# Side-chain changes in a minibinder for a Ferrovibrio regulator

The target is a winged helix-turn-helix transcriptional regulator from Ferrovibrio, or possibly one domain of it. The site is a mostly helical surface with adjoining strand and loop residues, where nonpolar side chains lie among charged ones, including several arginines.

Target sequence: MSGDKTTHNGTGDTLGVFNLQDAPGHLLRRCQQLAVDLYTAEVGSNGLTPRQFALLLAIYQKSGISQVDLVRQTGIDRSTVAEMVARLIKRGLLIRQRTESDRRTNALAVTPEGERQLRAAQPGVARAQDRILDPLPAGKREEFITLLRQLVDTLEARP

Starting binder, a helical protein of 88 residues: SEEEDSDEDLSPEDKEELYQVILDYMYELMKDFEKKKGIKVSEKAKEAMEADVKEAYKKGGLPRFMRKLGKFDEYLEEYLKSLYKLSQ

A model of the two together, with the target as the first chain:
Amino acid sequence: MSGDKTTHNGTGDTLGVFNLQDAPGHLLRRCQQLAVDLYTAEVGSNGLTPRQFALLLAIYQKSGISQVDLVRQTGIDRSTVAEMVARLIKRGLLIRQRTESDRRTNALAVTPEGERQLRAAQPGVARAQDRILDPLPAGKREEFITLLRQLVDTLEARP
Amino acid sequence: SEEEDSDEDLSPEDKEELYQVILDYMYELMKDFEKKKGIKVSEKAKEAMEADVKEAYKKGGLPRFMRKLGKFDEYLEEYLKSLYKLSQ
């Protein structure tokens, strides 16, 4: 008679007590989808996507940025950045420019059409960002952004 | 939806542009590796990298090649170390 081996430690019931509704990964995934929905509502689905806007903006703000730094700044994975860059070049929104210091590499710059599309999207992007934060008390919004930034910076610094 | 802009159909012209973009990126990765490790990669190793990218392009495997490098930082690190060993 093994008696009392089913103690209150309940090691075989971890799935039954897992709180999905408060799980950070679950919540972050749901928030990401909602943010995309708000972006689409304010910017539209036929223009720049959220990632295309972020990518173009990063290049606009630092003409000649390397793709390595672009990945670091946007958090978009390497293969997706490369595919997006190629597609945006073919659309005439980006251009590759030869550098004088390294004949085997080219720097990225936003074209006049790329700038025009950024400026056209920017008001809707701003409204979408405001709508993400609207449910939060006004006094908590800056703290929330700070905590999100801390998560991103800390987790991305891991090798 | 996390990779909404990846795996879209690329025309033959878009694939050539992607090839050039990836070459630029691989050189940037090699330069970053050299700076971080305080080493210099030989021209032979650079040519080996170029050959690897060109082979992937010829076989229509550039997206898979880049996804492996982009999703597995350990694989990228091992790849760059193997190119450096060719410099020895």

Nothing here is measured in a laboratory: all structures and binding effects are computed predictions. Each candidate is made from and compared with the current lead, which at first is the starting binder.

1. What does V21T/Y27W do in the binder's first helix? It gives a predicted loss and is set aside. In the current lead, binder V21 rests against target A82, V85 and A86, and binder Y27 against target R104. The candidate has no reliable modelled pose. Threonine may bring an unwelcome hydroxyl to a nonpolar patch, but its effect cannot be separated from that of the larger ring.

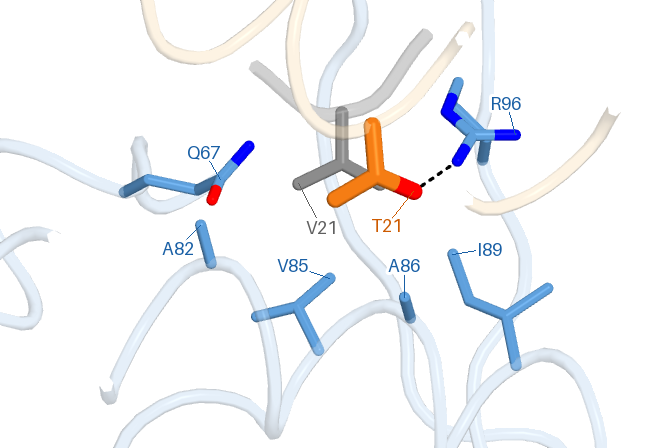
Binder V21T near target Q67, A82, V85 and A86, with the old side chain gray, the new one orange and target residues blue. Here and below, any dashes link polar atoms that lie close in one sampled model; the text follows the consensus of the predictions, so the two can differ.

2. How does E2S/E50F, in the opening loop and second helix, compare? Predicted binding is about the same, so the current lead stays. Binder position 2 only grazes target R51 with either side chain. Binder E50 brushes target R104, and phenylalanine finds no lasting partner there. Both positions appear peripheral, and the contacts that shift elsewhere bring no net benefit.

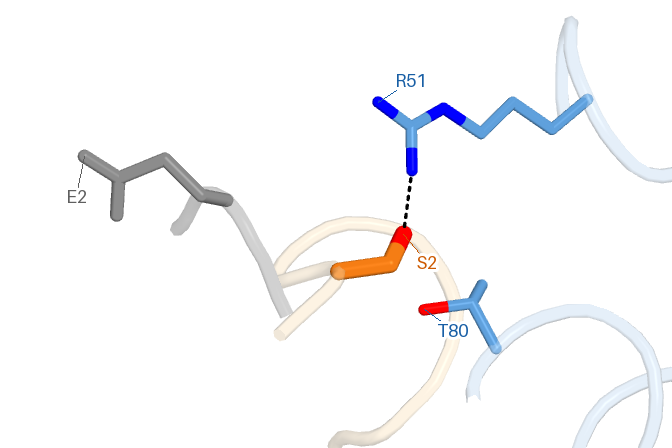
Binder E2S with target R51 and T80, the old binder overlaid on the new pose.

3. Does shortening an acid in the first helix, E17D, matter? The prediction hardly moves, and the change is not kept. Binder E17 lies against target A86, I89 and K90 and forms a salt bridge with R96. Aspartate loses the bridge and scarcely reaches the others. New contacts, from binder D5 to target R51 and binder Q20 to target R96, may compensate.

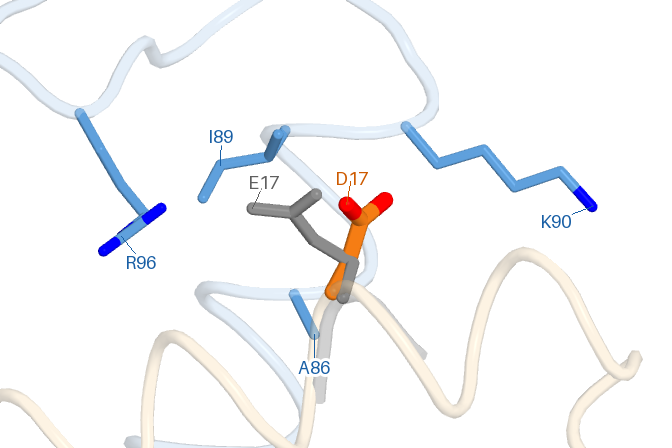
Binder E17D beside target A86, I89, K90 and R96.

4. What about E50L alone? It is neutral in the prediction, leaving the current lead in place. The binder gives up a faint contact with target R104, and leucine, like phenylalanine before it, makes no steady one. A nonpolar side chain seems to have nothing to cover here.

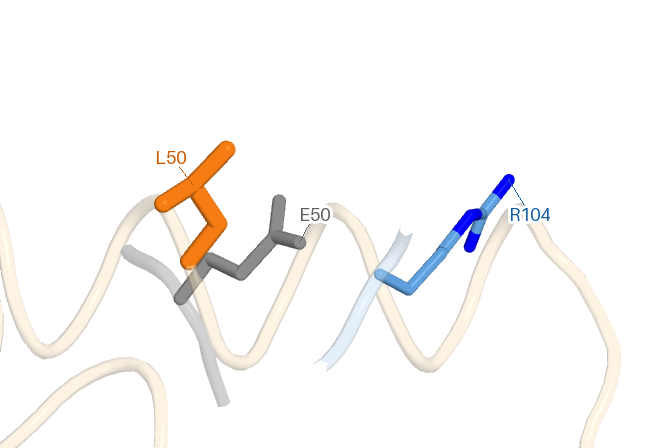
Binder E50L with target R104.

5. What follows from V21Y in the first helix? A predicted loss follows, and valine stays. Binder V21 fits against target A82, V85 and A86 while its backbone hydrogen-bonds to Q67. The tyrosine candidate cannot be placed with confidence, so crowding by the much larger ring is a plausible explanation but only an inference.

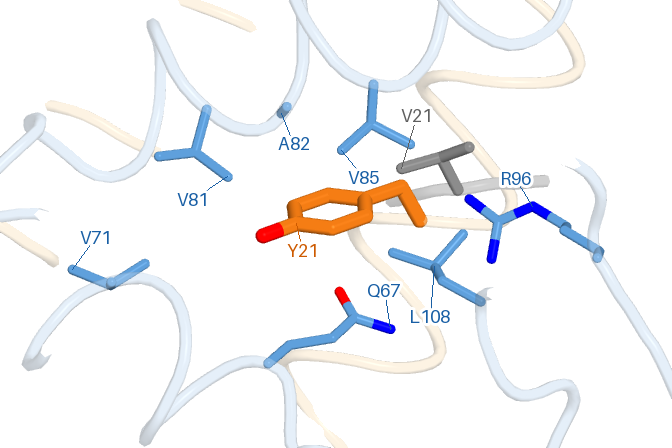
Binder V21Y among target Q67, V71, V81, A82 and V85.

6. How does Y25M, one helical turn along, fare? It brings a large predicted gain and becomes the current lead. Binder Y25 touches target Q67, V68 and R78. Methionine keeps Q67 and R78 but trades V68 for V81 and A82, suggesting that a flexible nonpolar chain fits this patch better than a rigid ring. Packing also appears between binder E28, L29 and K46 and target V68, R78 and R104, respectively.

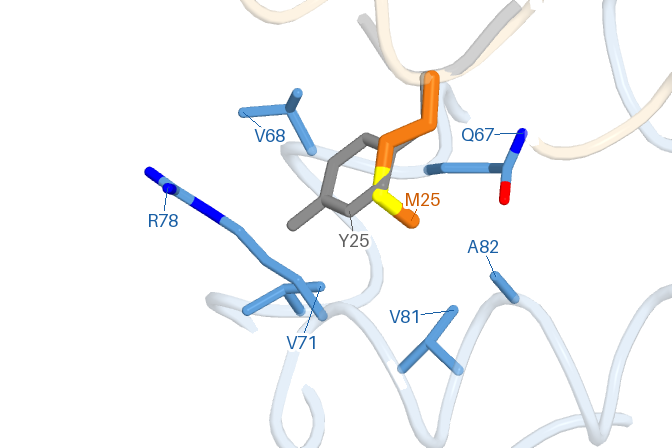
Binder Y25M among target Q67, V68, R78, V81 and A82.

7. What happens when E28K reverses a charge in the first helix? The predicted loss is large, and the change is dropped. Binder E28 lies against target S66, Q67 and V68 and hydrogen-bonds to the backbone of the last two. A carboxylate can accept bonds from the exposed amides at the start of a helix, whereas lysine's side chain cannot. That probably explains the loss, though the candidate yields no dependable pose.

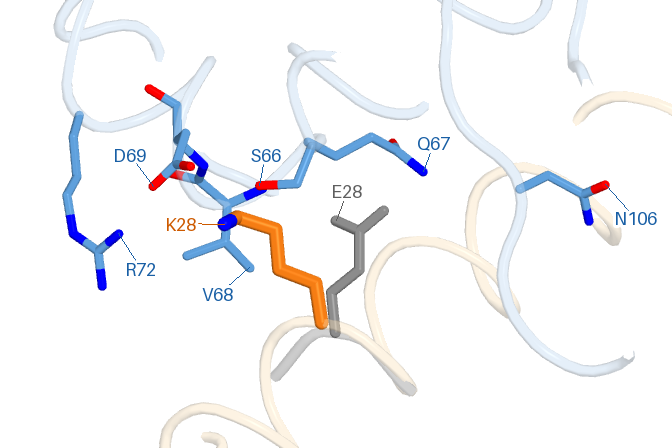
Binder E28K overlaid on the earlier design's pose, near target S66, Q67, V68 and D69.

8. What comes of two new aspartates, E4D/M25D? A large predicted loss results, so neither is kept. In the current lead, binder E4 in the opening loop pairs with target R51, and binder M25 contacts target Q67, R78, V81 and A82. No trustworthy pose emerges for the candidate. Burying a short charged group in methionine's place is the likelier cost, although M25D is not tested alone.

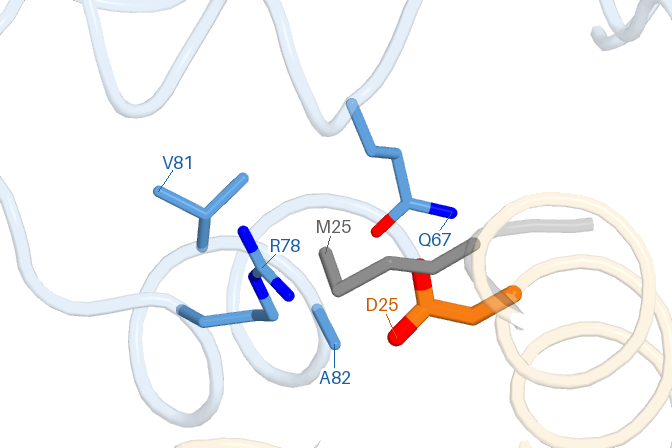
Binder M25D with target Q67, R78, V81 and A82.

9. And if the loop change is paired with one in the third helix, as E4D/L69E? Predicted binding stays about level, and the current lead stands. Binder D4 loses the salt bridge to target R51 and merely skims T49. Binder L69 bonds to target R78 through its backbone, while glutamate packs against that arginine instead. E4D is tolerated here, which points further toward M25D as the cause of the previous loss.

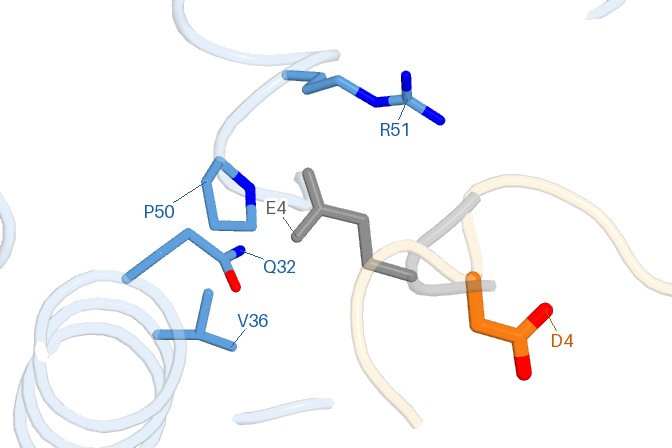
Binder E4D near target Q32, V36, P50 and R51.

10. Where does E17I/L69F, in the first and third helices, rank? With a large predicted gain, it takes over as the current lead. Binder E17 touches target A86 and I89 at this stage, and isoleucine reaches K90 as well. Binder F69 keeps the backbone bond to target R78 and adds packing against it. Isoleucine plausibly suits the nonpolar patch and lysine's carbon chain, and aromatic rings often lie well against arginine, but neither change can take sole credit.

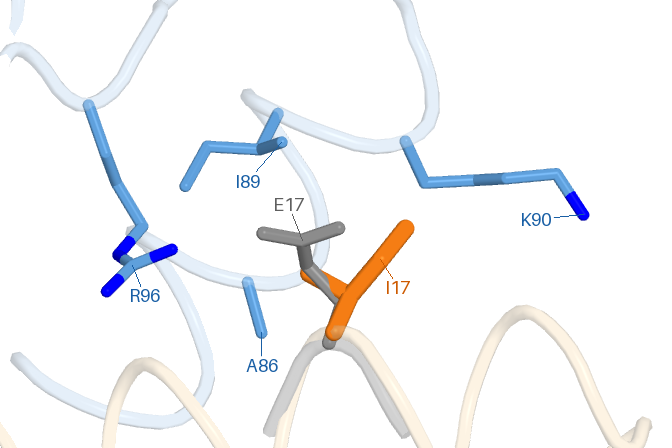
Binder E17I beside target A86, I89, K90 and R96.

11. What is the effect of E13N/G70E in the same two helices? There is no clear predicted gain or loss, and the pair is left behind. Binder E13 leans on target K90, a contact asparagine does not sustain. Binder G70 only grazes target R78, and glutamate there puts a negative charge near target D77. Both shifts look unfavorable, so the contacts do not explain the even result.

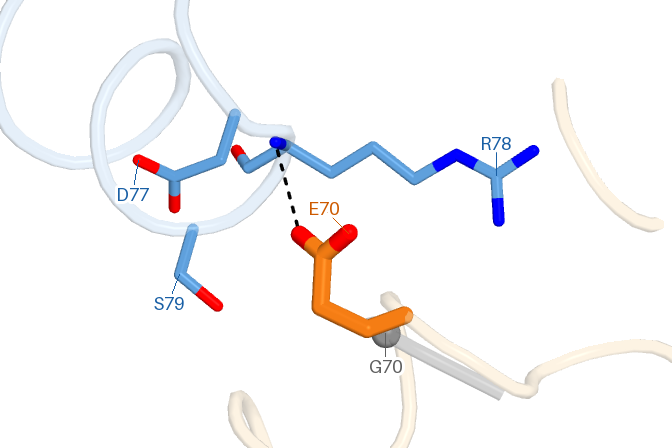
Binder G70E next to target D77, R78 and S79.

12. How does the first helix respond to L18D? The outcome is a predicted loss, so leucine remains. Binder L18 packs against target A86, whereas aspartate forms a salt bridge with target K90. Meanwhile binder D14 loses its own bridge to that lysine. The candidate seems to give up nonpolar contact merely to exchange one ion pair for another.

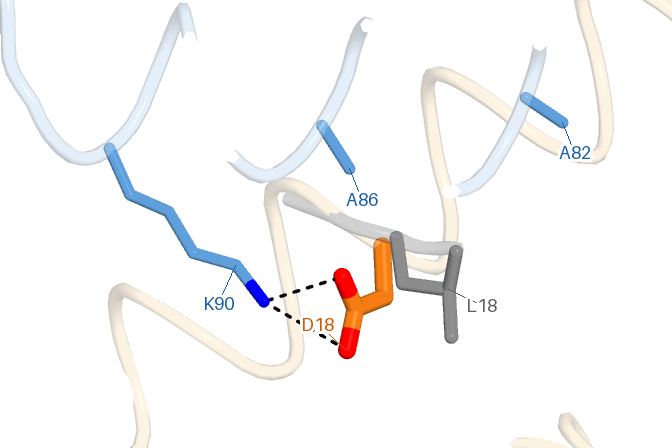
Binder L18D with target A82, A86 and K90.

13. What does I17M/E28N do along that helix? It produces a large predicted loss and is discarded. Binder M17 retains target A86 and I89 but not K90. Binder N28 touches only target V68, without glutamate's hydrogen bonds to the Q67 and V68 backbone. Together with E28K, this suggests that glutamate's reach and charge matter, although the change at position 17 may contribute.

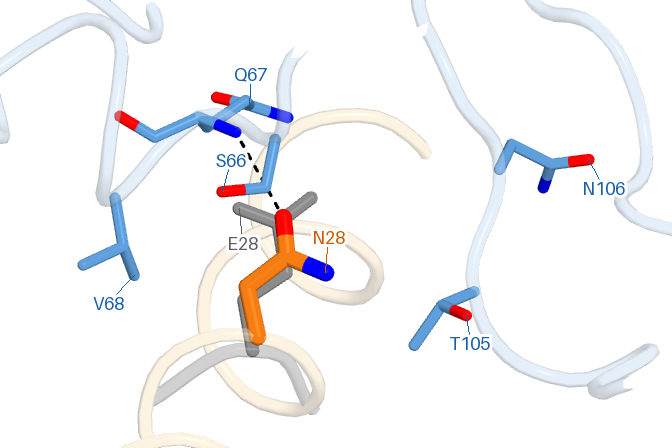
Binder E28N near target S66, Q67, V68 and N106.

14. How does K46Y/F72N, in the second helix and the loop after the third, turn out? It earns a predicted gain and is carried forward as the current lead. Binder K46 holds a positive charge against target R104, and tyrosine keeps the contact without the repulsion. Binder K31 also gains a hydrogen bond to the R104 backbone. Binder position 72 hardly meets target R78 before or after, so K46Y is the likelier contributor, though it is not isolated.

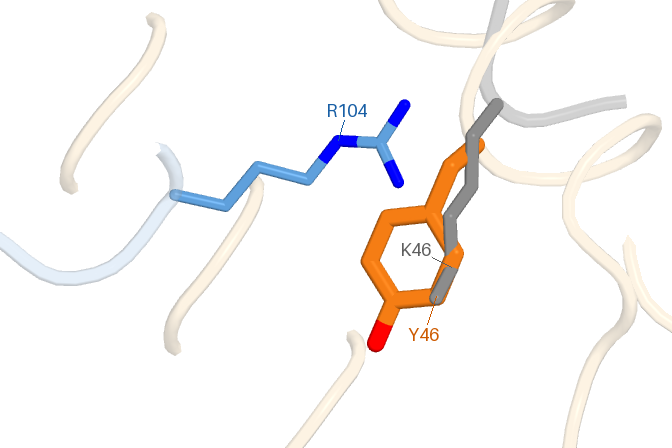
Binder K46Y beside target R104.

15. What results from Y27R/F69P, in the first and third helices? The candidate shows a large predicted loss, and the current lead holds. Binder R27 still touches target R104, but replaces an aromatic ring with a like charge. Binder P69 loses phenylalanine's backbone bond to target R78, and proline, which lacks an amide hydrogen, may distort its helix. Either change could be responsible.

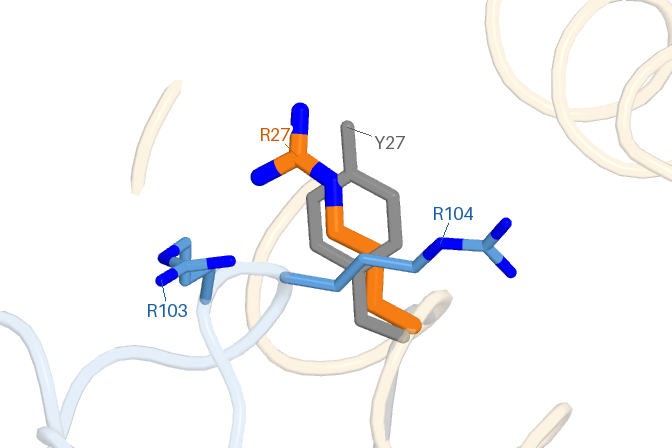
Binder Y27R with target R103 and R104.

16. Does enlarging side chains in the first two helices with D32E/Y46W make a difference? Predicted binding is essentially unchanged, and the pair is not adopted. Either acid at binder position 32 forms a salt bridge with target R72, and either ring at binder position 46 lies against target R104. Chemical class seems to count for more than exact size here.

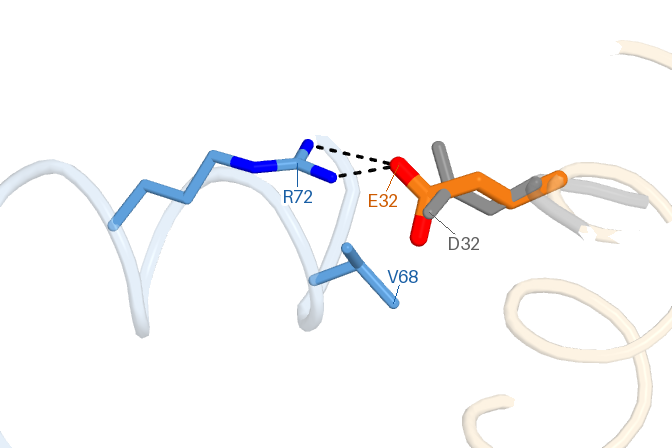
Binder D32E near target V68 and R72.

17. How does V21Y/G70K, in the first and third helices, compare? It incurs a large predicted loss and is not kept. Binder Y21 hydrogen-bonds to target Q67 and touches A82 and V85, but lacks valine's contact with A86. Binder M25, E28 and L29 lose packing with target V81, V68 and R78, respectively, as though the ring displaces the helix. Binder K70 meets target D77 but loses glycine's backbone bond to R78. V21Y alone gives a predicted loss in the starting binder, while the share of G70K is unknown.

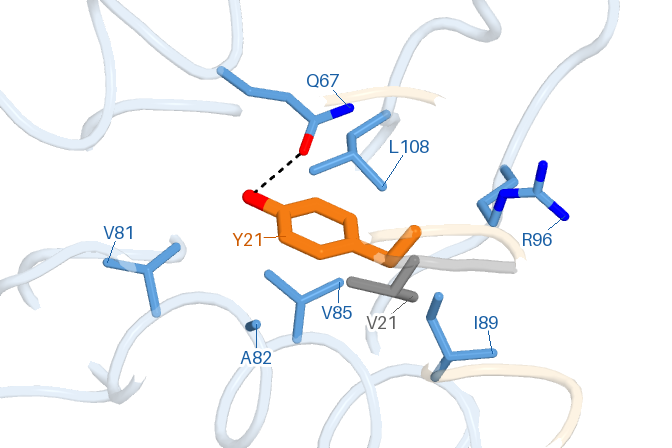
Binder V21Y among target Q67, V81, A82 and V85.

The best design overall is candidate 14, which carries E17I/Y25M/K46Y/L69F/F72N. It shows a large predicted gain over the starting binder, and its interface is modelled with confidence.

Final sequence: SEEEDSDEDLSPEDKEILYQVILDMMYELMKDFEKKKGIKVSEKAYEAMEADVKEAYKKGGLPRFMRKFGKNDEYLEEYLKSLYKLSQ

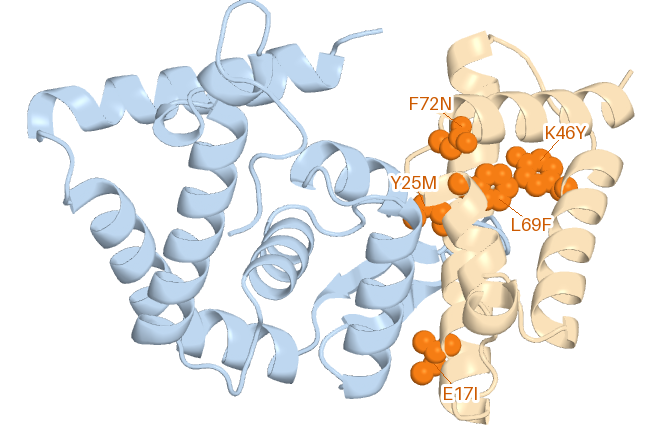
The final complex, with the target pale blue, the binder pale orange and side chains that differ from the start as orange spheres.

The predictions favor a binder whose first helix carries most of the interface. Along it they prefer a small nonpolar valine at 21 against target A82, V85 and A86, a flexible methionine at 25 reaching target V81, and a glutamate at 28 bonding to the backbone of target Q67 and V68. Leucine at binder position 18, and probably isoleucine at 17, extend the nonpolar face around target A86.

Around this core, the favored design meets the target's arginines with acids and aromatic residues. Binder D24, D32 and D73 pair with target R96, R72 and R78, respectively, binder Y27 and Y46 lie against target R104, and the backbone of binder F69 and G70 holds target R78. Binder positions 2, 4 and 50 appear tolerant. The predictions argue against a bulky ring at binder position 21, aspartate at 18 and replacing the glutamate at 28. On the less certain evidence of paired changes, they also discourage an acid at 25, a positive charge facing target R104 and proline in the binder's third helix.